# Designing a minibinder against RecX

The target was the regulatory protein RecX from Candidatus Roizmanbacteria.

Target sequence: MDNNTNVDSSRQLSQLFNYACFYLKFRLRSKKEVIDYLKKRTKDWNDSTSLIDETIKHLEEIGLIDESKFIDWLVHSRTSVKSKGERAIRIELQKFGVESDLIDQYFSQNPVDDEALALRLLSKSWRRFSNLPEKIRFQKAINFLLRRGYSFSRAKEAYNQVKENEQ

Starting binder sequence: DDDDDFDEEEINQFAVKALLEALEKAKKKASKKDAKKIEKLAKKIKRKAKNNDFNPVEMAKEVARLIKKIS

Predicted starting complex, target first:
């Protein structure tokens, strides 16, 4: 019984490690994403909790799960490619299960330049709005920036600056 | 991605690459003595992968033990 239990656990740990590697080869994942994936793959197993915990520990020890690296990757992807403001990125990180104190620590050390990003995004998109009557143009441009995670004050500043540069 | 596709050879290649990268990162922060231990383990991983004798969980445990000891 003890020998069979040890052999079964070793095979199950190998399976879990392989499942995690398959999932991780596509992109960086948050810790919660990997946990949820392993739970899904072991739904039919009789009590996989301790085996999943051990597998997560091993993955963290060798750096295949690295929450700080996941945060950095996500933030750079969203600010560089999608020009999202800090507020939208914080919400997305929370959805990935990243702890609030780790999110706060990251942004305290790596603040997002929301002013520069909002200006760049609106300038790039200005042709969508520039031919509209001014009242409608203001409303649509502001809402466009709000949806991407910028505050009203930041959106208003970007709008005024792009409008001035048009002159 | 929730795909059920499972290619053990591709998974083993990914695991080998990941373990070697973990060792290389540890080597940059290691003493000369510990760097030699890291190089020896890296050679073992490469040899086992070449000989189709690679066990990802066993190798991951060895890598984790070494990295923990160095830190």
């Amino acid at each position: 019984m003890d020998n069979n239990t040890n052999v079964d656990s070793s095979r199950q740990l190998s399976q879990l490690f392989n499942y995690a590697c398959f999932y991780l080869k596509f992109r960086l994942r948050s810790k919660k994403e990997v946990i949820d994936y392993l739970k899904k793959r072991t739904k039919d197993w009789n009590d996989s909790t301790s085996l999943i915990d051990e597998t997560i520990k091993h993955l963290e020890e060798i750096g295949l799960i690295d929450e700080s690296k996941f945060i950095d990757w996500l933030v750079h992807s969203r600010t560089s490619v999608k020009s999202k403001g800090e507020r939208a990125i914080r919400i997305e990180l929370q959805k990935f299960g990243v702890e609030s104190d780790l999110i706060d620590q990251y942004f305290s050390q790596n603040p997002v330049d929301d002013e520069a990003l909002a200006l760049r995004l609106l300038s790039k998109s200005w042709r969508r709005f520039s031919n509209l009557p001014e009242k409608i143009r203001f409303q649509k441009a502001i809402n466009f920036l709000l949806r991407r995670g910028y505050s009203f004050s930041r959106a208003k500043e970007a709008y005024n600056q792009v409008k001035e540069n048009e002159q | 991605d929730d795909d059920d596709d499972f290619d053990e050879e591709e998974i083993n290649q990914f695991a080998v690459k990941a373990l070697l990268e973990a060792l290389e990162k540890a080597k940059k922060k290691a003493s000369k003595k510990d760097a030699k231990k890291i190089e020896k383990l890296a050679k073992k991983i490469k040899r086992k992968a070449k000989n189709n004798d690679f066990n990802p969980v066993e190798m991951a445990k060895e890598v984790a033990r070494l990295i923990k000891k160095i830190s």

None of these binders was made or assayed; all structures and outcomes are computed predictions.

## Design 1: F14N/L19P/P56I

F14N/L19P/P56I was predicted to be severely damaging, and no reliable binding pose emerged. In the starting binder, F14 lay against target C21, L24, K25 and L64, L19 against target I62, and P56 against target F17. Asparagine offers little nonpolar surface and proline disrupts helices, so either first-helix change could have been responsible.

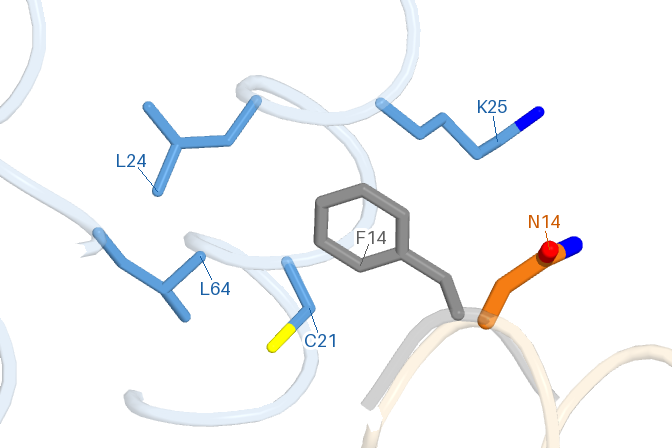
F14N overlaid on the earlier pose near target C21, L24, K25 and L64, with the old side chain gray, the new one orange and target residues blue. In every panel, a dashed line is a polar contact in that particular model; the description keeps to bonds found in a majority of the models.

## Design 2: D1R/I11R/P56R

D1R/I11R/P56R was predicted to destabilize the complex greatly, leaving its arrangement uncertain. Binder D1 had no lasting contact, but I11 had nestled among target N18, C21, F22 and K25. Arginines at 11 and 56 probably brought unwelcome bulk and charge to target F22, K25 and F17.

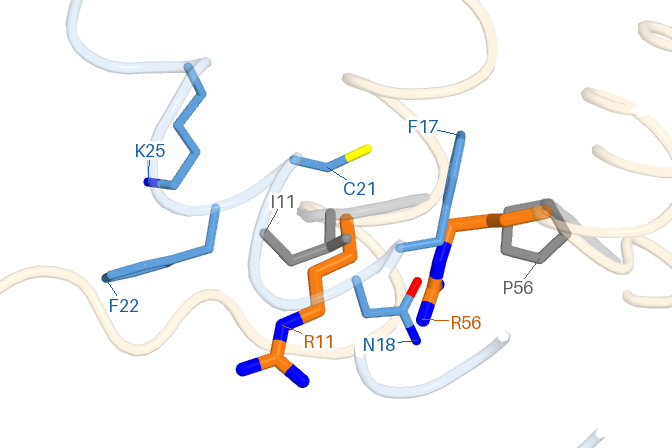
I11R and P56R overlaid on the earlier pose, with target F17, N18, C21, F22 and K25.

## Design 3: D3S/D4L

D3S/D4L was predicted to be tolerated, with no clear gain, so the parent sequence stayed. Serine lost the contact that binder D3 had made with target F22, and neither residue at position 4 engaged the target consistently. This part of the binder's N-terminal loop apparently contributed little.

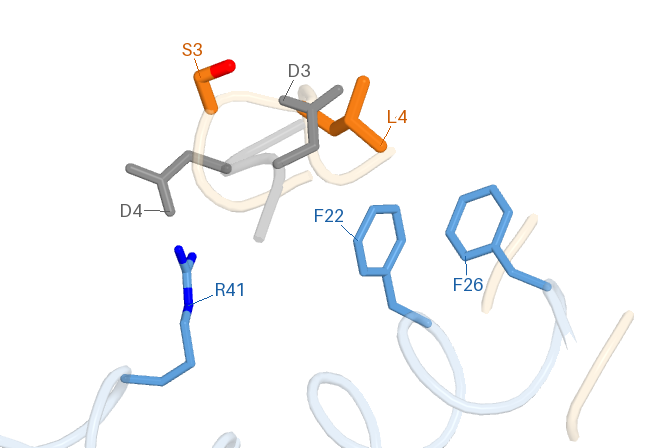
D3S and D4L beside target F22, F26 and R41.

## Design 4: D2E/V57I

D2E/V57I was predicted to stabilize the complex and became the parent sequence. Binder E2 just reached target R41, whereas the shorter aspartate had no regular partner. In the binder's third helix, V57 had touched target L13, S14 and F17, and I57 kept S14 and F17. A longer acid near arginine or a slightly larger hydrophobic group could have helped, but the contacts did not settle which.

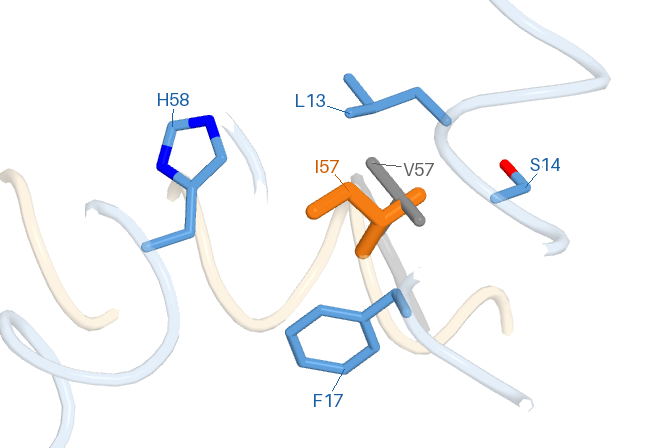
V57I with target L13, S14, F17 and H58.

## Design 5: L19M/P56W

The L19M/P56W pair was predicted to be damaging and was dropped. Binder M19 still met target I62, and W56 still met target F17. Binder D5 and A15 gained contacts with target F22 and F17, respectively, but I57 lost target S14 and F17, and A60 also lost F17. The large tryptophan may have pushed the third helix away.

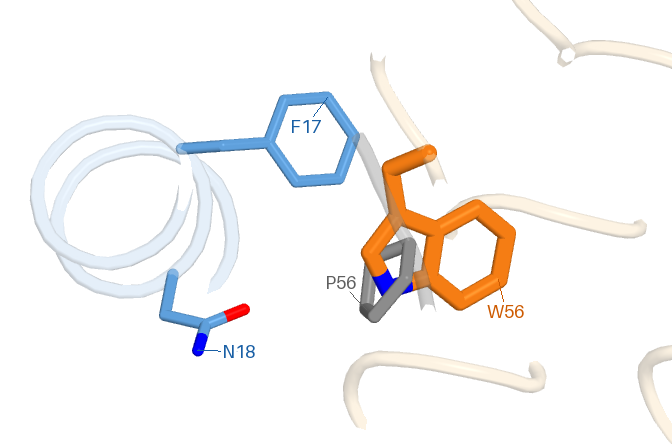
P56W next to target F17 and N18.

## Design 6: I57L/A60E

I57L/A60E was predicted to be highly damaging, and the binder could not be placed with confidence. Binder I57 had rested on target S14 and F17, and A60 on that same phenylalanine. Leucine only reshapes a hydrophobic side chain, so a larger, charged glutamate against the aromatic ring seemed the likelier problem.

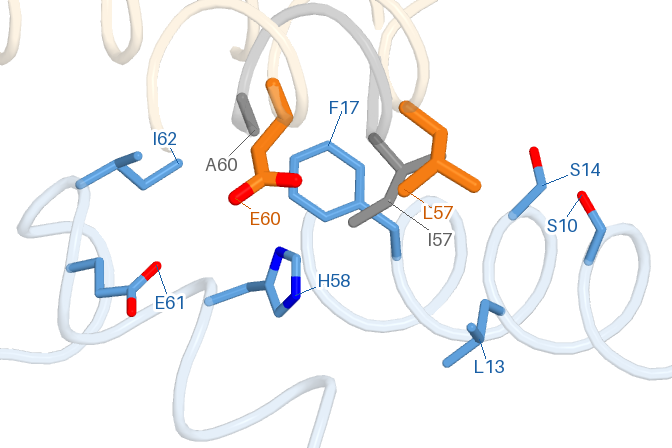
I57L and A60E among target S10, L13, S14, F17, H58, E61 and I62.

## Design 7: A18G/I57M/K61Y

With A18G/I57M/K61Y, the complex was predicted to be strongly destabilized, and no dependable pose was found. Binder A18 had contacted target L64, I57 had contacted S14 and F17, and K61 had lain along H58. Glycine tends to weaken helices, methionine is flexible and tyrosine is bulky, but their effects could not be separated.

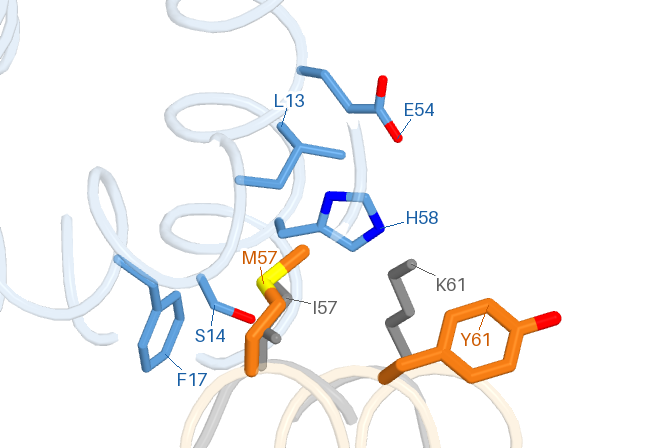
I57M and K61Y with target L13, S14, F17, E54 and H58.

## Design 8: D1N/I11L/P56A

D1N/I11L/P56A was predicted to be highly advantageous and became the new parent sequence. The binder shifted on the target. Its L11 sat against target N18 and Y19, where isoleucine had met N18, C21, F22 and K25. A56 lay on target S14, whereas proline had lain on F17, and N1 gave up a glancing contact with target R41.

Binder N12 now hydrogen-bonded to target N18, A15 reached target F17, and F14 exchanged target L24 and L64 for F22. The salt bridge from binder E10 to target K25 disappeared. A differently branched residue at 11 and a small one at 56 may have let the helices settle more snugly, though no change was tried alone.

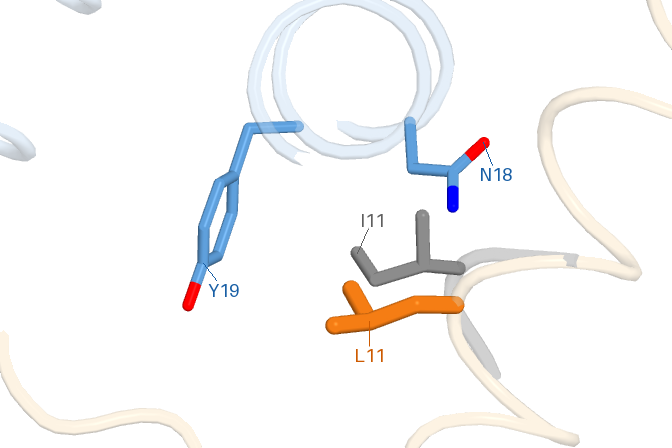
I11L near target N18 and Y19, with the old binder overlaid on the new pose.

## Design 9: E2Q/N12S/L19I

E2Q/N12S/L19I was predicted to be tolerated but did not replace the parent sequence. Binder Q2 lost a backbone hydrogen bond with target R41, and the shorter S12 only grazed target N18. I19 stayed on target F17, while binder A15 gained target C21. Either the hydrogen bonds mattered little or the added packing compensated.

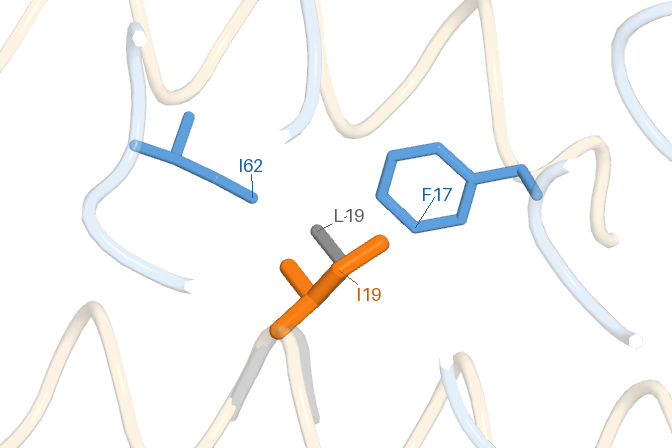
L19I beside target F17 and I62.

## Design 10: F14Y/K25D

F14Y/K25D was predicted to be neutral and was not kept. Binder Y14 preserved phenylalanine's contacts with target C21, F22 and K25, suggesting room for a hydroxyl on the ring. The binder's own K25 had been close to the like-charged target K69. Aspartate removed that pairing but found no stable partner.

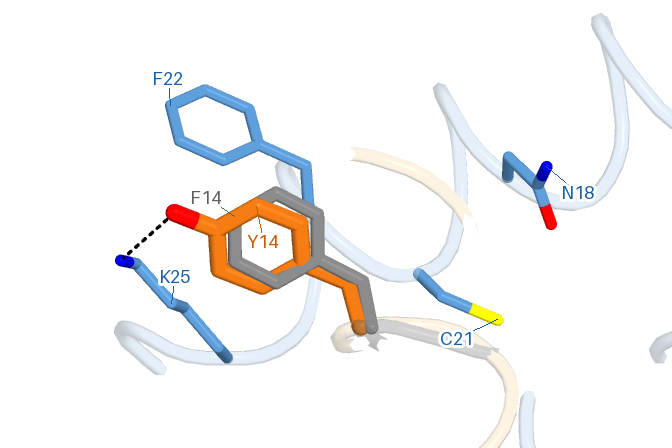
F14Y with target N18, C21, F22 and K25.

## Design 11: E2R/K25Y/I57V

For E2R/K25Y/I57V, the predicted stability was essentially unchanged, and the parent sequence remained. Binder R2 lost the backbone hydrogen bond with target R41, although D4 now touched that arginine. Y25 replaced a like-charge pairing with packing against target K69. V57 held target L13 and S14 but lacked isoleucine's H58 contact and backbone hydrogen bond to S14, and binder A56 also left S14. Gains and losses may have balanced.

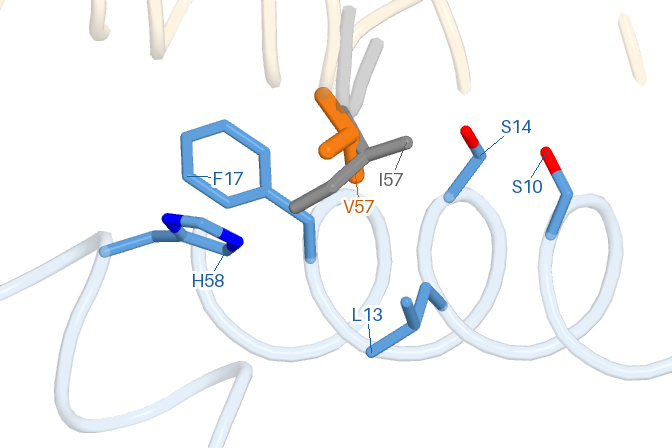
I57V among target S10, L13, S14, F17 and H58.

## Design 12: L11E/N12D/A56Y

L11E/N12D/A56Y was predicted to destabilize the complex severely, yielding no trustworthy pose. Binder L11 had covered target N18 and Y19, N12 had hydrogen-bonded to N18, and A56 had fitted against S14. Adjacent acids would be costly to bury, and tyrosine may have been too large for the alanine's space.

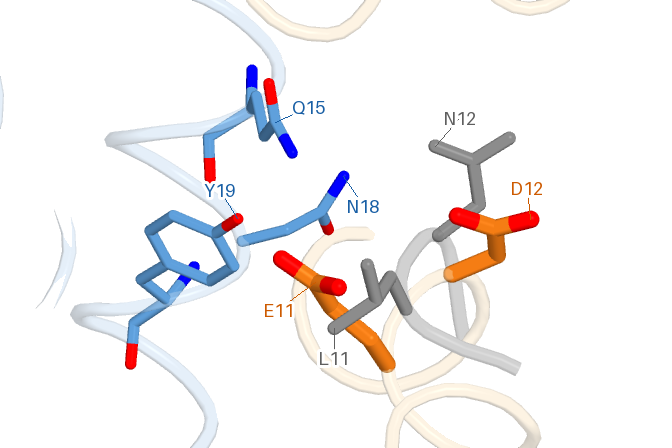
L11E and N12D near target Q15, N18 and Y19.

## Design 13: N55W/K61Y

N55W/K61Y was predicted to be very damaging. In the loop before the binder's third helix, N55 had hydrogen-bonded to target S14; tryptophan leaned on target R11 instead. Y61 failed to keep lysine's contact with target H58. Both rings may have fitted poorly, and this tyrosine had also featured in the predicted setback of design 7.

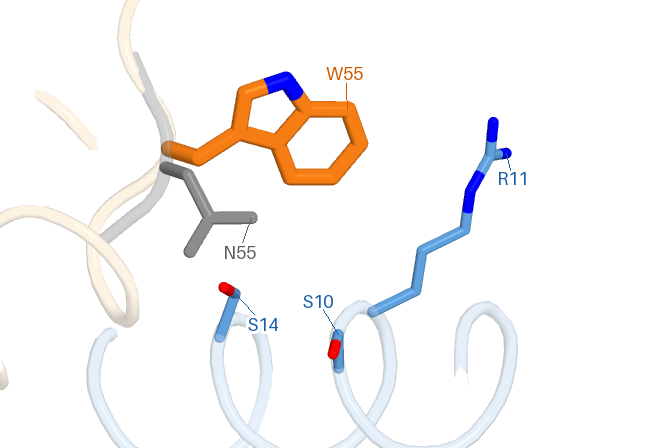
N55W with target S10, R11 and S14.

## Design 14: A18K/K25R

The A18K/K25R pair was predicted to be tolerated, without displacing the parent sequence. Binder K18 retained alanine's contacts with target C21 and L64, added target L24 and K25, and hydrogen-bonded to the L24 backbone. Binder R25 bonded to the backbone of target G63 but stayed near the positive K69. The cost of immobilizing long, charged side chains may have offset the extra contacts.

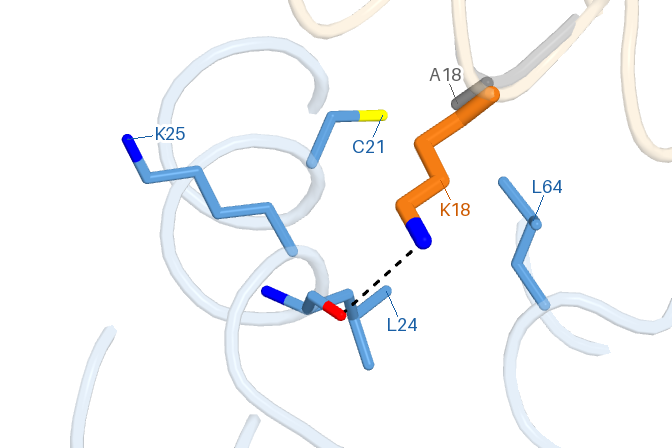
A18K beside target C21, L24, K25 and L64.

## Design 15: E8Y/F14Y/N55T

E8Y/F14Y/N55T was predicted to have little effect and was set aside. Binder position 8 traded a faint contact with target R11 for one with Q15. Y14 again met target C21, F22 and K25, and L19 gained target I62. T55 merely brushed target S14, suggesting that asparagine's hydrogen bond was dispensable when the replacement was small.

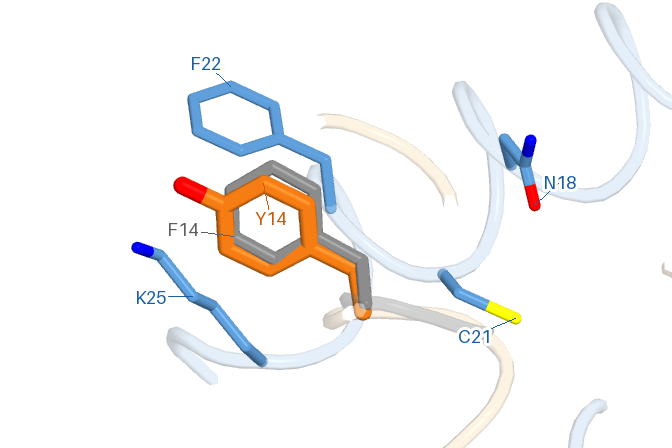
F14Y against target N18, C21, F22 and K25.

## Design 16: N1W/F14Y/A60H

N1W/F14Y/A60H was predicted to be strongly destabilizing. Binder W1 skimmed target R41, which asparagine had not held, and Y14 kept the usual contacts. H60 extended beyond alanine's partner, target F17, to H58 and I62, while binder K61 and V63 lost those same two residues. Since F14Y had been tolerated in other designs and position 1 was peripheral, crowding by histidine was the most plausible cause.

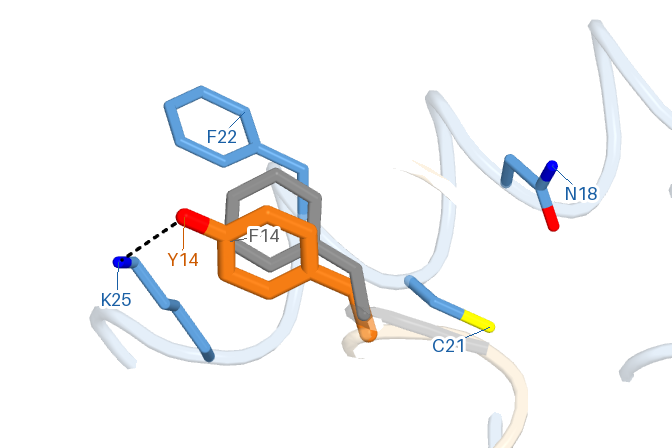
F14Y shown with target N18, C21, F22 and K25.

## Design 17: E2I/F6Y/V63P

E2I/F6Y/V63P was predicted to do substantial damage. Binder I2 swapped the backbone hydrogen bond with target R41 for contacts with F22 and F26, and Y6 remained on F22. P63 hardly reached target I62, valine's former partner, although binder L19 gained it. Binder N55 and I57 lost their hydrogen bonds to target S14, and K61 lost target H58. Losses around the third helix suggested that proline had distorted it.

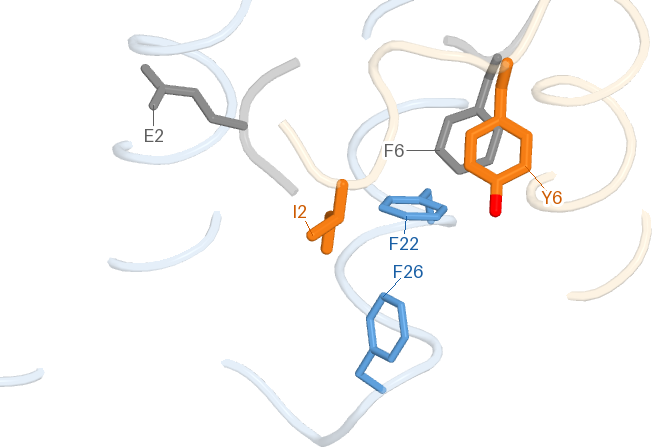
E2I and F6Y near target F22 and F26, with the old binder overlaid on the new pose.

## Design 18: L11I/L19F

L11I/L19F was predicted to destabilize the complex markedly. Binder I11 moved from leucine's partners, target N18 and Y19, back to N18, C21, F22 and K25. F19 kept target F17 and added I62, which A60 also reached. Binder F14 returned from target F22 to L24 and L64, N12 lost its bond to target N18, and A15 left target F17. This partial reversal of design 8 pointed to leucine at 11 as a cause of the shifted pose, though the bulkier F19 may also have contributed.

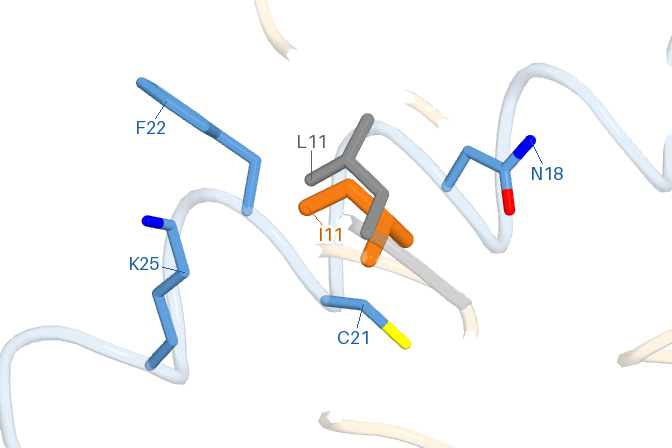
L11I among target N18, C21, F22 and K25, with the old binder overlaid on the new pose.

## The resulting binder

Design 8 was the best overall, carrying D1N/D2E/I11L/P56A/V57I. Its interface was modelled with confidence, and its predicted binding was far better than that of the starting binder.

Final sequence: NEDDDFDEEELNQFAVKALLEALEKAKKKASKKDAKKIEKLAKKIKRKAKNNDFNAIEMAKEVARLIKKIS

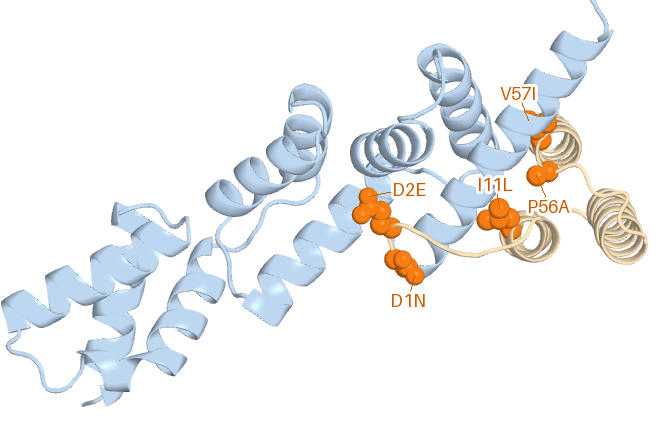
The whole final complex, with the target pale blue, the binder pale orange and side chains that differ from the start as orange spheres.

## What RecX wants from a binder

The predictions favored two intact helices fitted closely around target F17. On the first, they favored binder L11 against target N18 and Y19, phenylalanine or tyrosine at 14 against target C21, F22 and K25, and A15 with leucine or isoleucine at 19 against target F17. On the third, they favored alanine at binder 56 and 60, isoleucine or valine at 57, K61 along target H58, and V63 and I67 against target I62.

Binder positions 2 to 4, 8, 18 and 25 accepted varied chemistry, and small polar residues sufficed at 12 and 55. Extra contacts alone did not ensure a predicted gain. With the caution that every change was made in combination, the predictions argued against proline at 19 or 63, charge at 11, larger side chains at 56 or 60, and bulky rings at 19, 55 or 61.